Mutating a minibinder against a Burkholderiales NlpC/P60 domain-containing protein

Target, the NlpC/P60 domain-containing protein: MAAPSIRTLSTLAPSLALTHATSAMDRGADLVGIPFEYGGRGPDKLDCYGLVMEMSRRNGYSLPDFGFADNQAMVASMMGVTMPQWEEIAPGPGAVVLMRIGRHIAHVGYMIDQHRMIHAWEQSHGVTIVTVDSWKQRIVGFYKHVG

Starting binder, 94 residues: DIRRILRDLEDELERIRRDAVRRARRLIDEFRDDLRRLRRDPRALRDEERVRQVLYDAQDRFNRQLPGNHPDLIRIIKLIMVFLERIDRYFENQ

A model of the two together, with the target as the first chain:
């Protein structure tokens, strides 16, 4: 059973990046093209969560490392166990995008503006930038870490 | 003005095109055609979302057809990032 989202209250909170009018959000231009590898935490390789951790760190928020996962099923298990630490929010800069790949909720990205995310994806072989609209059928929701 | 920003983007795309693989050249030609159509539509040029959407659509087409680590894709993604920032600044000042 899919849990209902409390989208009317929590989704009104701005993302972290929207609260800094004078600071430019780091959009990760130098990360584009870094190869994908499960468990990658940089600088040479990144997995989906490793990329999100680096983007979050650059933008002022240190995410915990939930550990190594070397396949989609392990990533999905890790995301399921850690879901209570996350709060659903409206899409926007700084939001973490949670996504389904096949039957698993096993992929994440990081929003760099109102419409786009940066992500490290196995099938794209590395870090790239796409619109969230182009992924809308896979997107489960948008989140911030709350502990 | 916004027309000059889009023309500058077309010029940079031509430079990338010279050394690009055949698939990337076709995608660049499509992107340049879209930019030319945009530059000739005064209503579209006032619409920030329409201007950005042309760049977003191109970005997504490139991502569907080239691997994420391909040099041509990397150059295009980085170019689009630069020009989206210029477009953002233009519309913030309108």
């Amino acid at each position: 059973m899919a849990a209902p989202s409390i989208r009317t209250l929590s989704t009104l909170a701005p993302s972290l990046a929207l609260t800094h009018a004078t600071s430019a959000m780091d959009r990760g231009a130098d990360l584009v093209g870094i190869p994908f590898e499960y468990g990658g935490r940089g600088p040479d390789k990144l997995d989906c969560y490793g990329l999100v951790m680096e983007m979050s760190r650059r933008n002022g928020y240190s995410l915990p490392d939930f550990g190594f996962a070397d396949n989609q099923a392990m990533v999905a298990s890790m995301m399921g166990v850690t879901m209570p630490q996350w709060e659903e929010i409206a899409p926007g800069p700084g939001a973490v995008v949670l996504m389904r790949i096949g039957r698993h909720i096993a992929h994440v990205g990081y929003m760099i503006d109102q419409h786009r995310m940066i992500h490290a994806w196995e099938q794209s072989h590395g870090v790239t930038i796409v619109t969230v609209d182009s992924w809308k059928q896979r997107i489960v929701g948008f989140y911030k870490h709350v502990g | 003005d916004i027309r000059r920003i889009l023309r500058d983007l077309e010029d940079e795309l031509e430079r990338i095109r010279r050394d690009a693989v055949r698939r990337a050249r076709r995608l660049i030609d499509e992107f340049r055609d879209d930019l030319r159509r945009l530059r000739r539509d005064p209503r579209a040029l006032r619409d920030e979302e329409r201007v950005r959407q042309v760049l977003y659509d191109a970005q997504d087409r490139f991502n569907r057809q080239l691997p994420g680590n391909h040099p041509d894709l990397i150059r295009i993604i980085k170019l689009i990032m630069v020009f989206l920032e210029r477009i953002d600044r233009y519309f913030e000042n309108q």

The site centered on the target strand from H125 to T131, flanked by H115 and R116 and by a patch including R27, A29, V32 and G33. Binder helix 4 supplied mostly polar contacts: Q59, D60 and N63 hydrogen-bonded to the strand, while Y56 lay against target H115, R116 and T131. Helix 5 supplied nonpolar ones, with I74, I77 and M81 covering the patch and target I129, and L84 resting on target R116.

Nothing here was measured; all structures and outcomes are computed predictions. Mutations were made in the binder, and each trial was compared with the template, the best design up to that point.

Trial 1. Carrying G68A, the complex was predicted to be more stable than the starting one. This loop residue kept its backbone hydrogen bond with target S124, and its new methyl group settled against target S124, G126 and T128. Binder P67 also gained contact with target H125, while L84 drew away from target R116. Alanine probably filled a small hollow and may have stiffened the loop. The variant became the template.

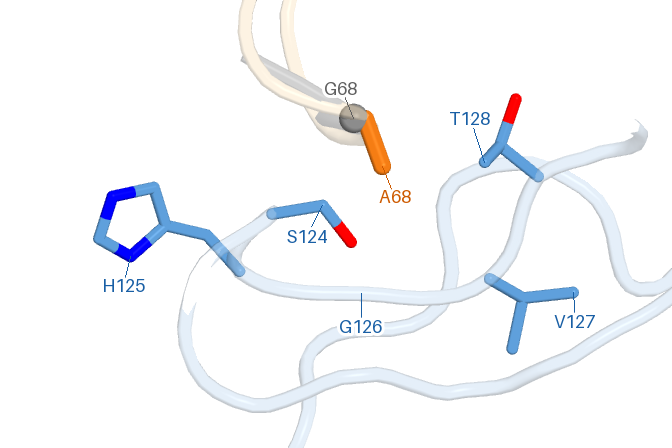
G68A beside target S124 to T128, with the old side chain in gray, the new one in orange and target residues in blue. Each close-up shows one of several predicted models, with close polar atoms joined by dashes; only those that persist from model to model count as bonds in the text.

Trial 2. Q59L+D60Q+N69D+M81A was predicted to be a strongly affinity-reducing change. The variant could not be placed reliably on the target, leaving only the old contacts to interpret. Binder Q59 had hydrogen-bonded to target R116 and D60 to target T131, while M81 had covered target R27, A29 and I129; N69 was peripheral. A leucine side chain cannot hydrogen-bond and alanine lacks methionine's reach, so both helices may have lost support. The template was kept.

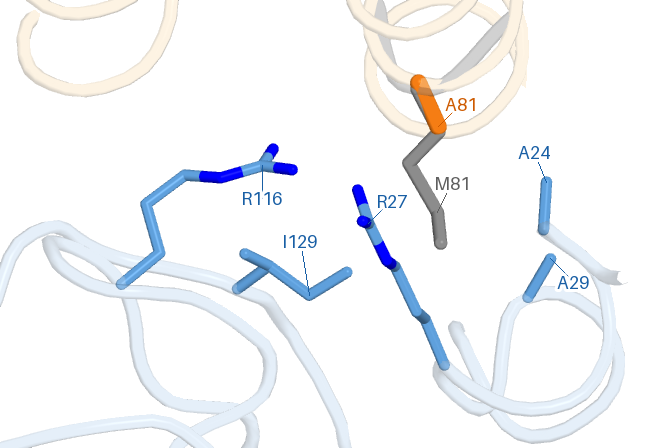
M81A near target R27, A29 and I129, with the variant laid onto the template's pose.

Trial 3. The modelled grip of Y56S+Q59I+E85V+D88K loosened greatly, and no dependable pose emerged. Serine removed the ring that had lain against target H115, R116 and T131, and isoleucine removed the amide bonded to target R116. D88K put a positive charge near target R27, whereas binder E85 had lacked a steady contact. Lost packing, lost bonding and repulsion were all plausible causes, and the set was dropped.

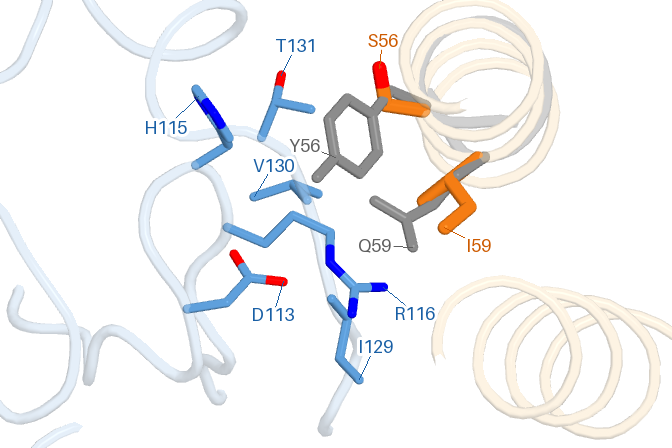
Y56S+Q59I near target H115, R116, I129 and T131, with the variant laid onto the template's pose.

Trial 4. L73Q was computed to be unfavorable for binding. The leucine, on helix 5, had only grazed target T128, and glutamine found no lasting partner. Binder N69 gained a bond to the target H125 backbone and K78 met target V32, but D60 lost its bond to the target T131 backbone and N63 its packing against target T128 and V130. A polar group here may have disturbed how helix 4 sat on the strand. L73 stayed.

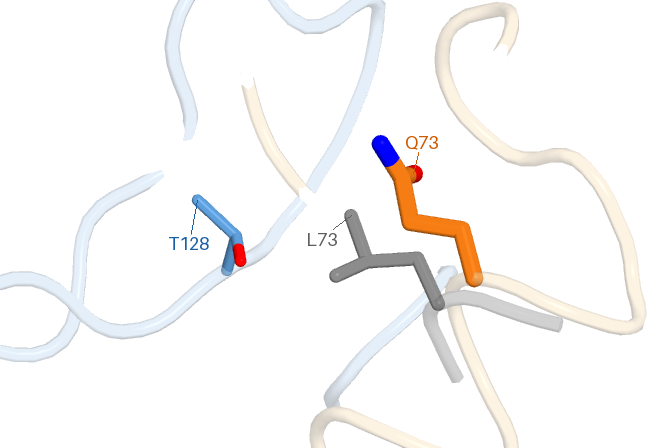
L73Q beside target T128.

Trial 5. With E49F+A68L+K78F+R89T, the predicted association deteriorated sharply, leaving the binder's placement uncertain. Of the mutated residues, only A68 had been closely engaged, against target S124, G126 and T128. Binder E49 had skimmed target H115, and K78 target A29 and V32. Leucine may have been too large for a space that suited a methyl group, though its effect was not isolated. None was carried forward.

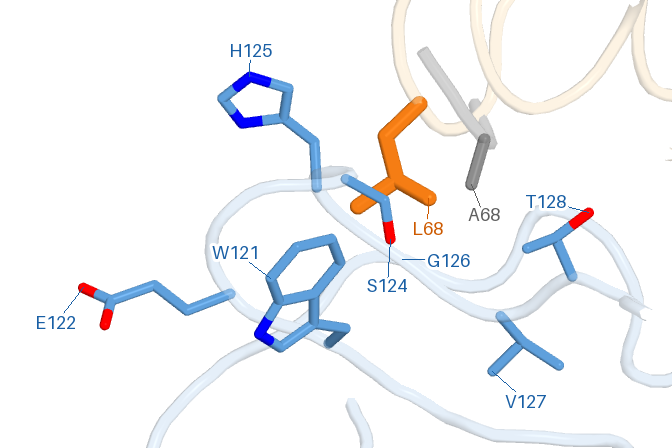
A68L near target W121, E122 and S124 to T128, with the variant laid onto the template's pose.

Trial 6. Relative to the template, V21S+A24G+L84H+R89E was predicted to favor complex formation. Binder positions 21, 24 and 89 had no steady target contact before or after. At 84, histidine lay against target R116, which leucine had only brushed; a flat ring can stack well with arginine's guanidinium group. Meanwhile binder Q59 lost its bond to R116, and D60 lost its packing and backbone bond with target T131. H84 was the most visible explanation, but credit could not be assigned to it alone. All four mutations entered the template.

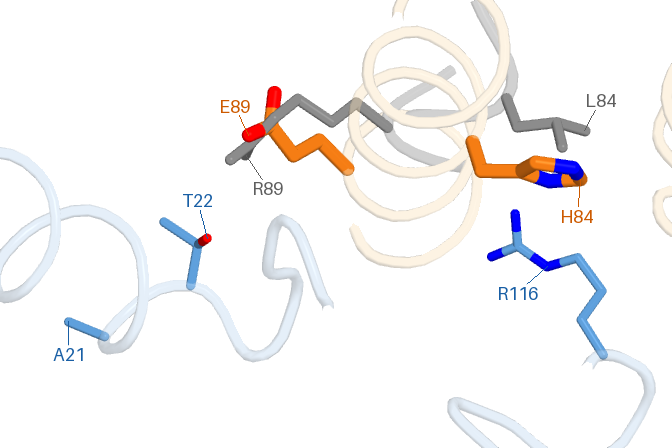
L84H+R89E with target A21, T22 and R116.

Trial 7. Carrying Q59L+A68G+I74R+H84L, the modelled complex appeared far less stable than the template and had no trustworthy arrangement. The reversions removed the methyl group at target G126 and the ring at target R116. Q59L removed an amide bonded to the target I129 backbone, and I74R brought a charge to target V32 and G33, a nonpolar surface that probably suited it poorly. The template stood.

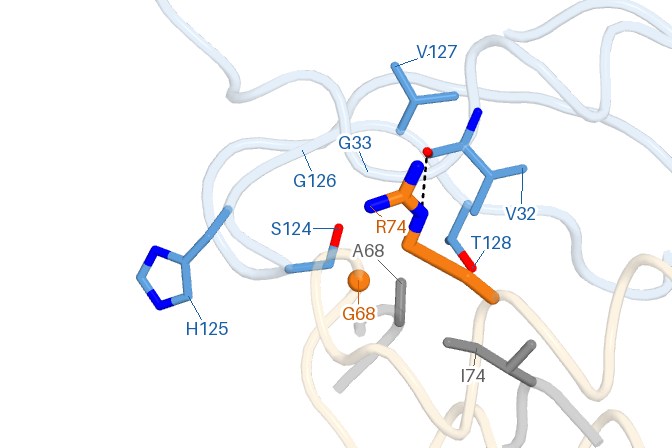
A68G+I74R with target V32, G33 and S124 to T128.

Trial 8. I77V was an affinity-reducing change in the prediction. Valine still touched target V32 and I129, as isoleucine had, but binder N63 lost its hydrogen bond to target T128. Being a carbon smaller, valine may have filled this nonpolar spot less well or subtly altered the seating of the helices. I77 was retained.

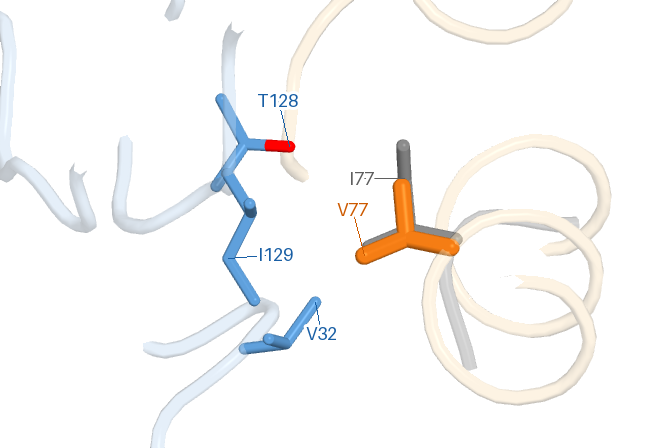
I77V with target V32, T128 and I129.

Trial 9. The predicted grip of D60S+A68S+D88N+E89F loosened markedly, with no well-defined pose. Binder D60 had hydrogen-bonded to target T131, which the shorter serine might not reach. A68S put a hydroxyl where a methyl group had nestled against the strand, a likely cost if it shed water without finding a partner. Binder D88 and E89 had made no steady contacts. The set was discarded.

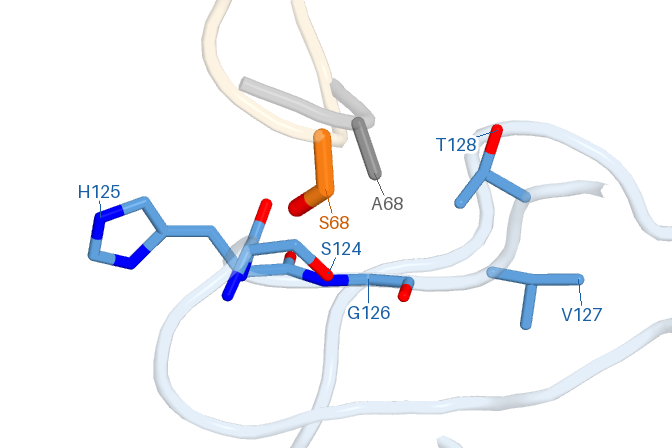
A68S beside target S124 to T128, with the variant laid onto the template's pose.

Trial 10. K78S was computed to be highly unfavorable. The lysine, on helix 5, had lightly touched target A29 and V32. Serine instead grazed target T8, and binder V82, E85 and R86 came against target H20. These contacts did not explain so large a loss. K78 stayed.

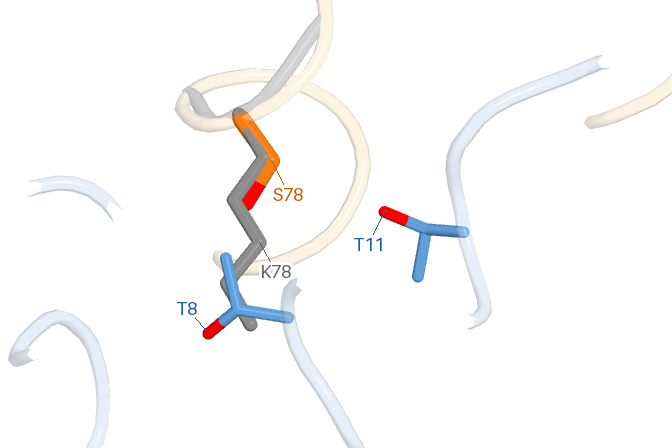
K78S near target T8 and T11, with the old binder laid onto the new pose.

Trial 11. With L73F, the modelled association seemed to deteriorate. Phenylalanine made fuller contact with target T128 than leucine had, but binder A68 lost its contact with that threonine, I74 its packing against target V32, and D60 its bond to target T131. In this template, the ring apparently gained room at the expense of other contacts. The variant was not adopted.

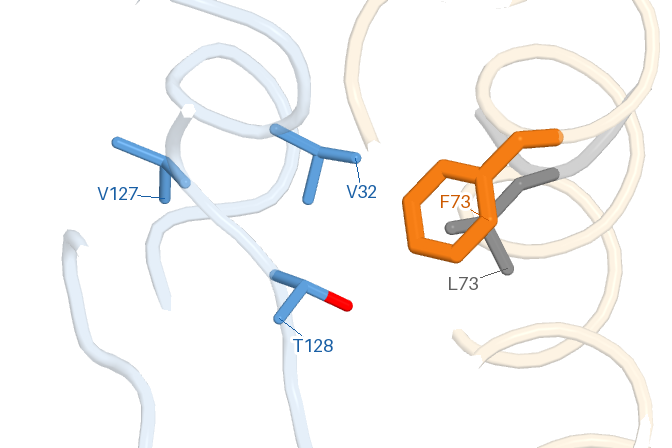
L73F with target V32, V127 and T128.

Trial 12. Relative to the template, Q59H+A68L+K78M+D88E was predicted to strongly disfavor complex formation, and its new contacts could not be read with confidence. Histidine may not have reproduced the bond from binder Q59 to the target I129 backbone, and leucine again risked crowding target G126. The set also replaced binder K78, sensitive in trial 10, and the unengaged D88. The template was unchanged.

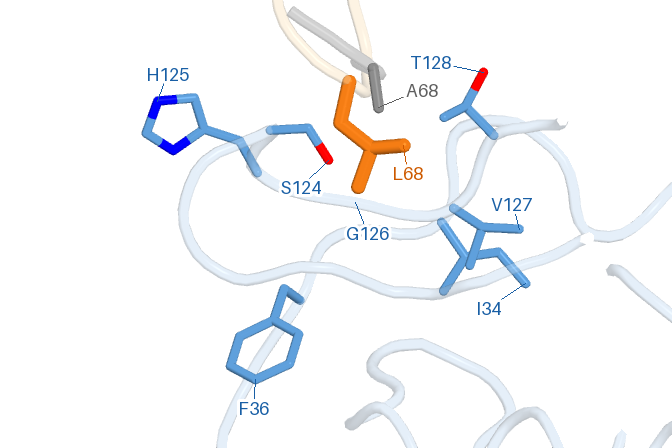
A68L near target I34, F36 and S124 to T128, with the variant laid onto the template's pose.

Trial 13. Carrying P67V+H84R+D88A+E92M, the complex was computed to be much less stable, without a settled pose. Binder P67 had rested on target H125 and probably helped shape the loop. H84R set an arginine opposite target R116, inviting repulsion. Binder D88 and E92 had no steady contacts to lose. None was kept.

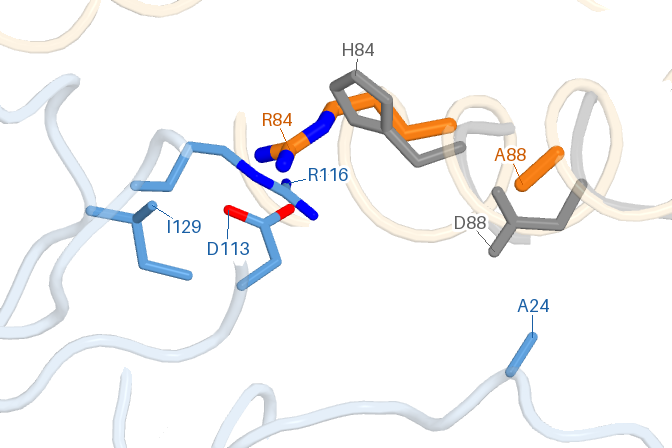
H84R+D88A near target A24, D113, R116 and I129, with the variant laid onto the template's pose.

Trial 14. D60E+A68S+E85N+E92R was predicted to reduce affinity severely, and the binder's position was unresolved. Glutamate kept the charge of D60, but its extra length may have spoiled the bond to target T131. Serine again added polarity beside target G126, while binder E85 and E92 had not been steadily engaged. The template was retained.

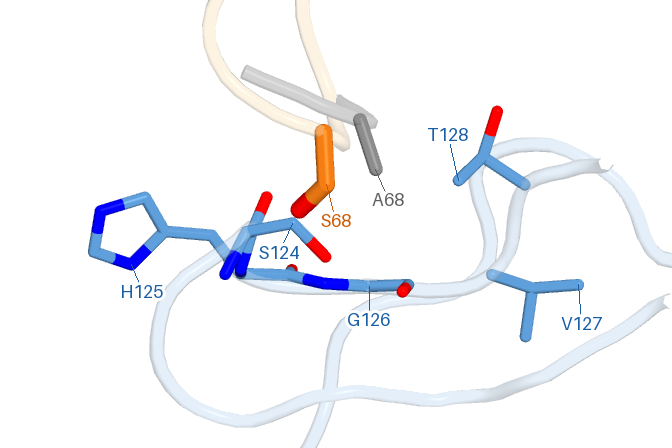
A68S beside target S124 to T128, with the variant laid onto the template's pose.

Trial 15. The predicted grip of L55F+Q65A+L73F+I77T tightened greatly, and the pose shifted. Binder F73 lay against both V32 and T128 of the target, where leucine had only brushed T128. T77 kept isoleucine's contacts with target V32 and I129, and positions 55 and 65 remained without steady contacts. Helix 4 gave up hydrogen bonds from Q59, D60 and N63 to target I129, T131 and T128, respectively. In exchange, helix 5 engaged further: K78 met target A29, H84 hydrogen-bonded to target R116, and E85 reached target H20.

L73F alone and a smaller residue at 77 alone had each been predicted to hurt. Threonine may have made room for the ring here, although indirect effects of L55F and Q65A could not be excluded. All four mutations entered the template.

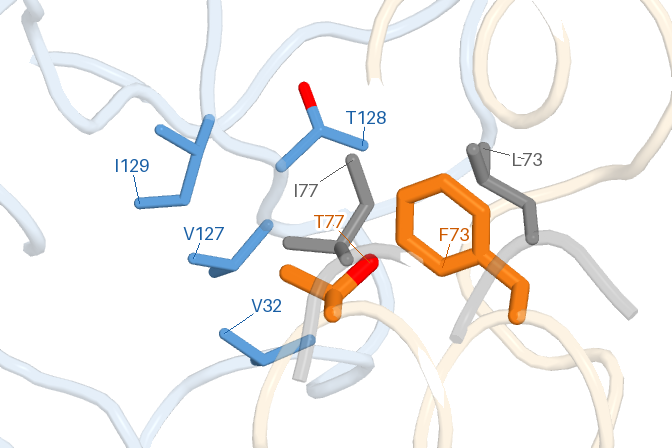
I77T+L73F with target V32, V127, T128 and I129.

Trial 16. N63Q+A68G+F73L+M81A was computed to be very unfavorable and gave no reliable pose. N63Q lengthened the side chain bonded to the target I129 backbone. The others trimmed nonpolar groups: A68 from target G126, F73 from target V32 and T128, and M81 from target R27, G28, A29 and I129. Together they probably hollowed out the interface, and the set was dropped.

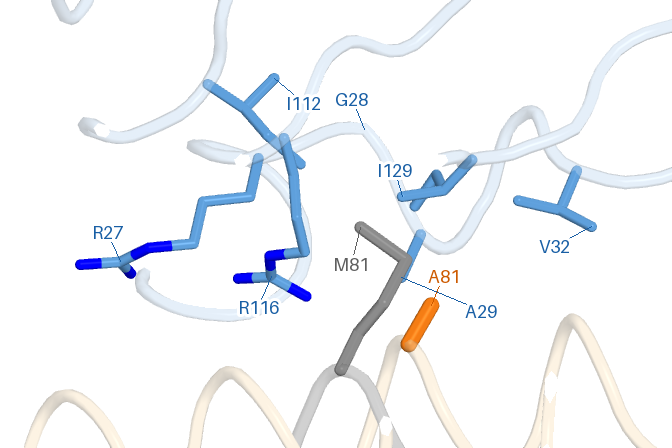
M81A with target R27, G28, A29 and I129.

Trial 17. With N63E+A68G+F73L+E85Y, the predicted association deteriorated steeply, and no clear binding mode remained. Unlike asparagine, charged glutamate cannot donate a side-chain hydrogen bond, which may have mattered at the target I129 backbone. E85Y removed the carboxylate that had formed a salt bridge with target R27 while lying against target H20, S23 and A24. The reversions at 68 and 73 again reduced nonpolar bulk. The template stood.

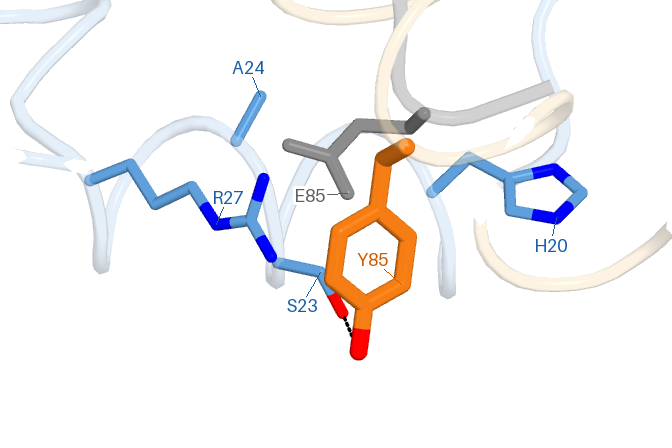
E85Y with target H20, S23, A24 and R27.

The best design was that of trial 15, predicted to bind far better than the start, with a confidently modelled interface. It carried V21S+A24G+L55F+Q65A+G68A+L73F+I77T+L84H+R89E.

Final binder: DIRRILRDLEDELERIRRDASRRGRRLIDEFRDDLRRLRRDPRALRDEERVRQVFYDAQDRFNRALPANHPDFIRITKLIMVFHERIDEYFENQ

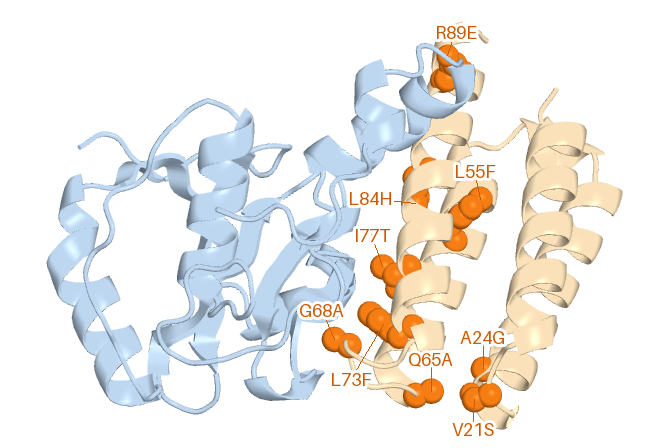
The final complex, with the target in pale blue, the binder in pale orange and side chains that differ from the start as orange spheres.

The predictions favored a largely nonpolar center over target A29, V32, G33, T128 and I129: an aromatic ring at binder 73 together with threonine at 77, isoleucine at 74, and long side chains at M81 and K78. In the loop they favored P67 against target H125 and a methyl group at 68, the only gain traced to a single mutation. Helix 4 held on through the Y56 ring against target H115, R116 and T131, and the N63 amide at the target I129 backbone; several of its other hydrogen bonds proved expendable. At the rim, the favored design placed H84 against target R116, the acidic E85 and D88 at target R27, and V82, R86 and E89 around target H20.

The predictions argued against glutamine at 73, serine at 78, and either L73F or I77V made alone. Less certainly, since these came only in combinations, they disfavored leucine or serine at 68, arginine at 74 or 84, shortening Y56 or M81, and lengthening N63. Overall they favored closely fitted packing over extra hydrogen bonds to the strand, with neighboring positions chosen together.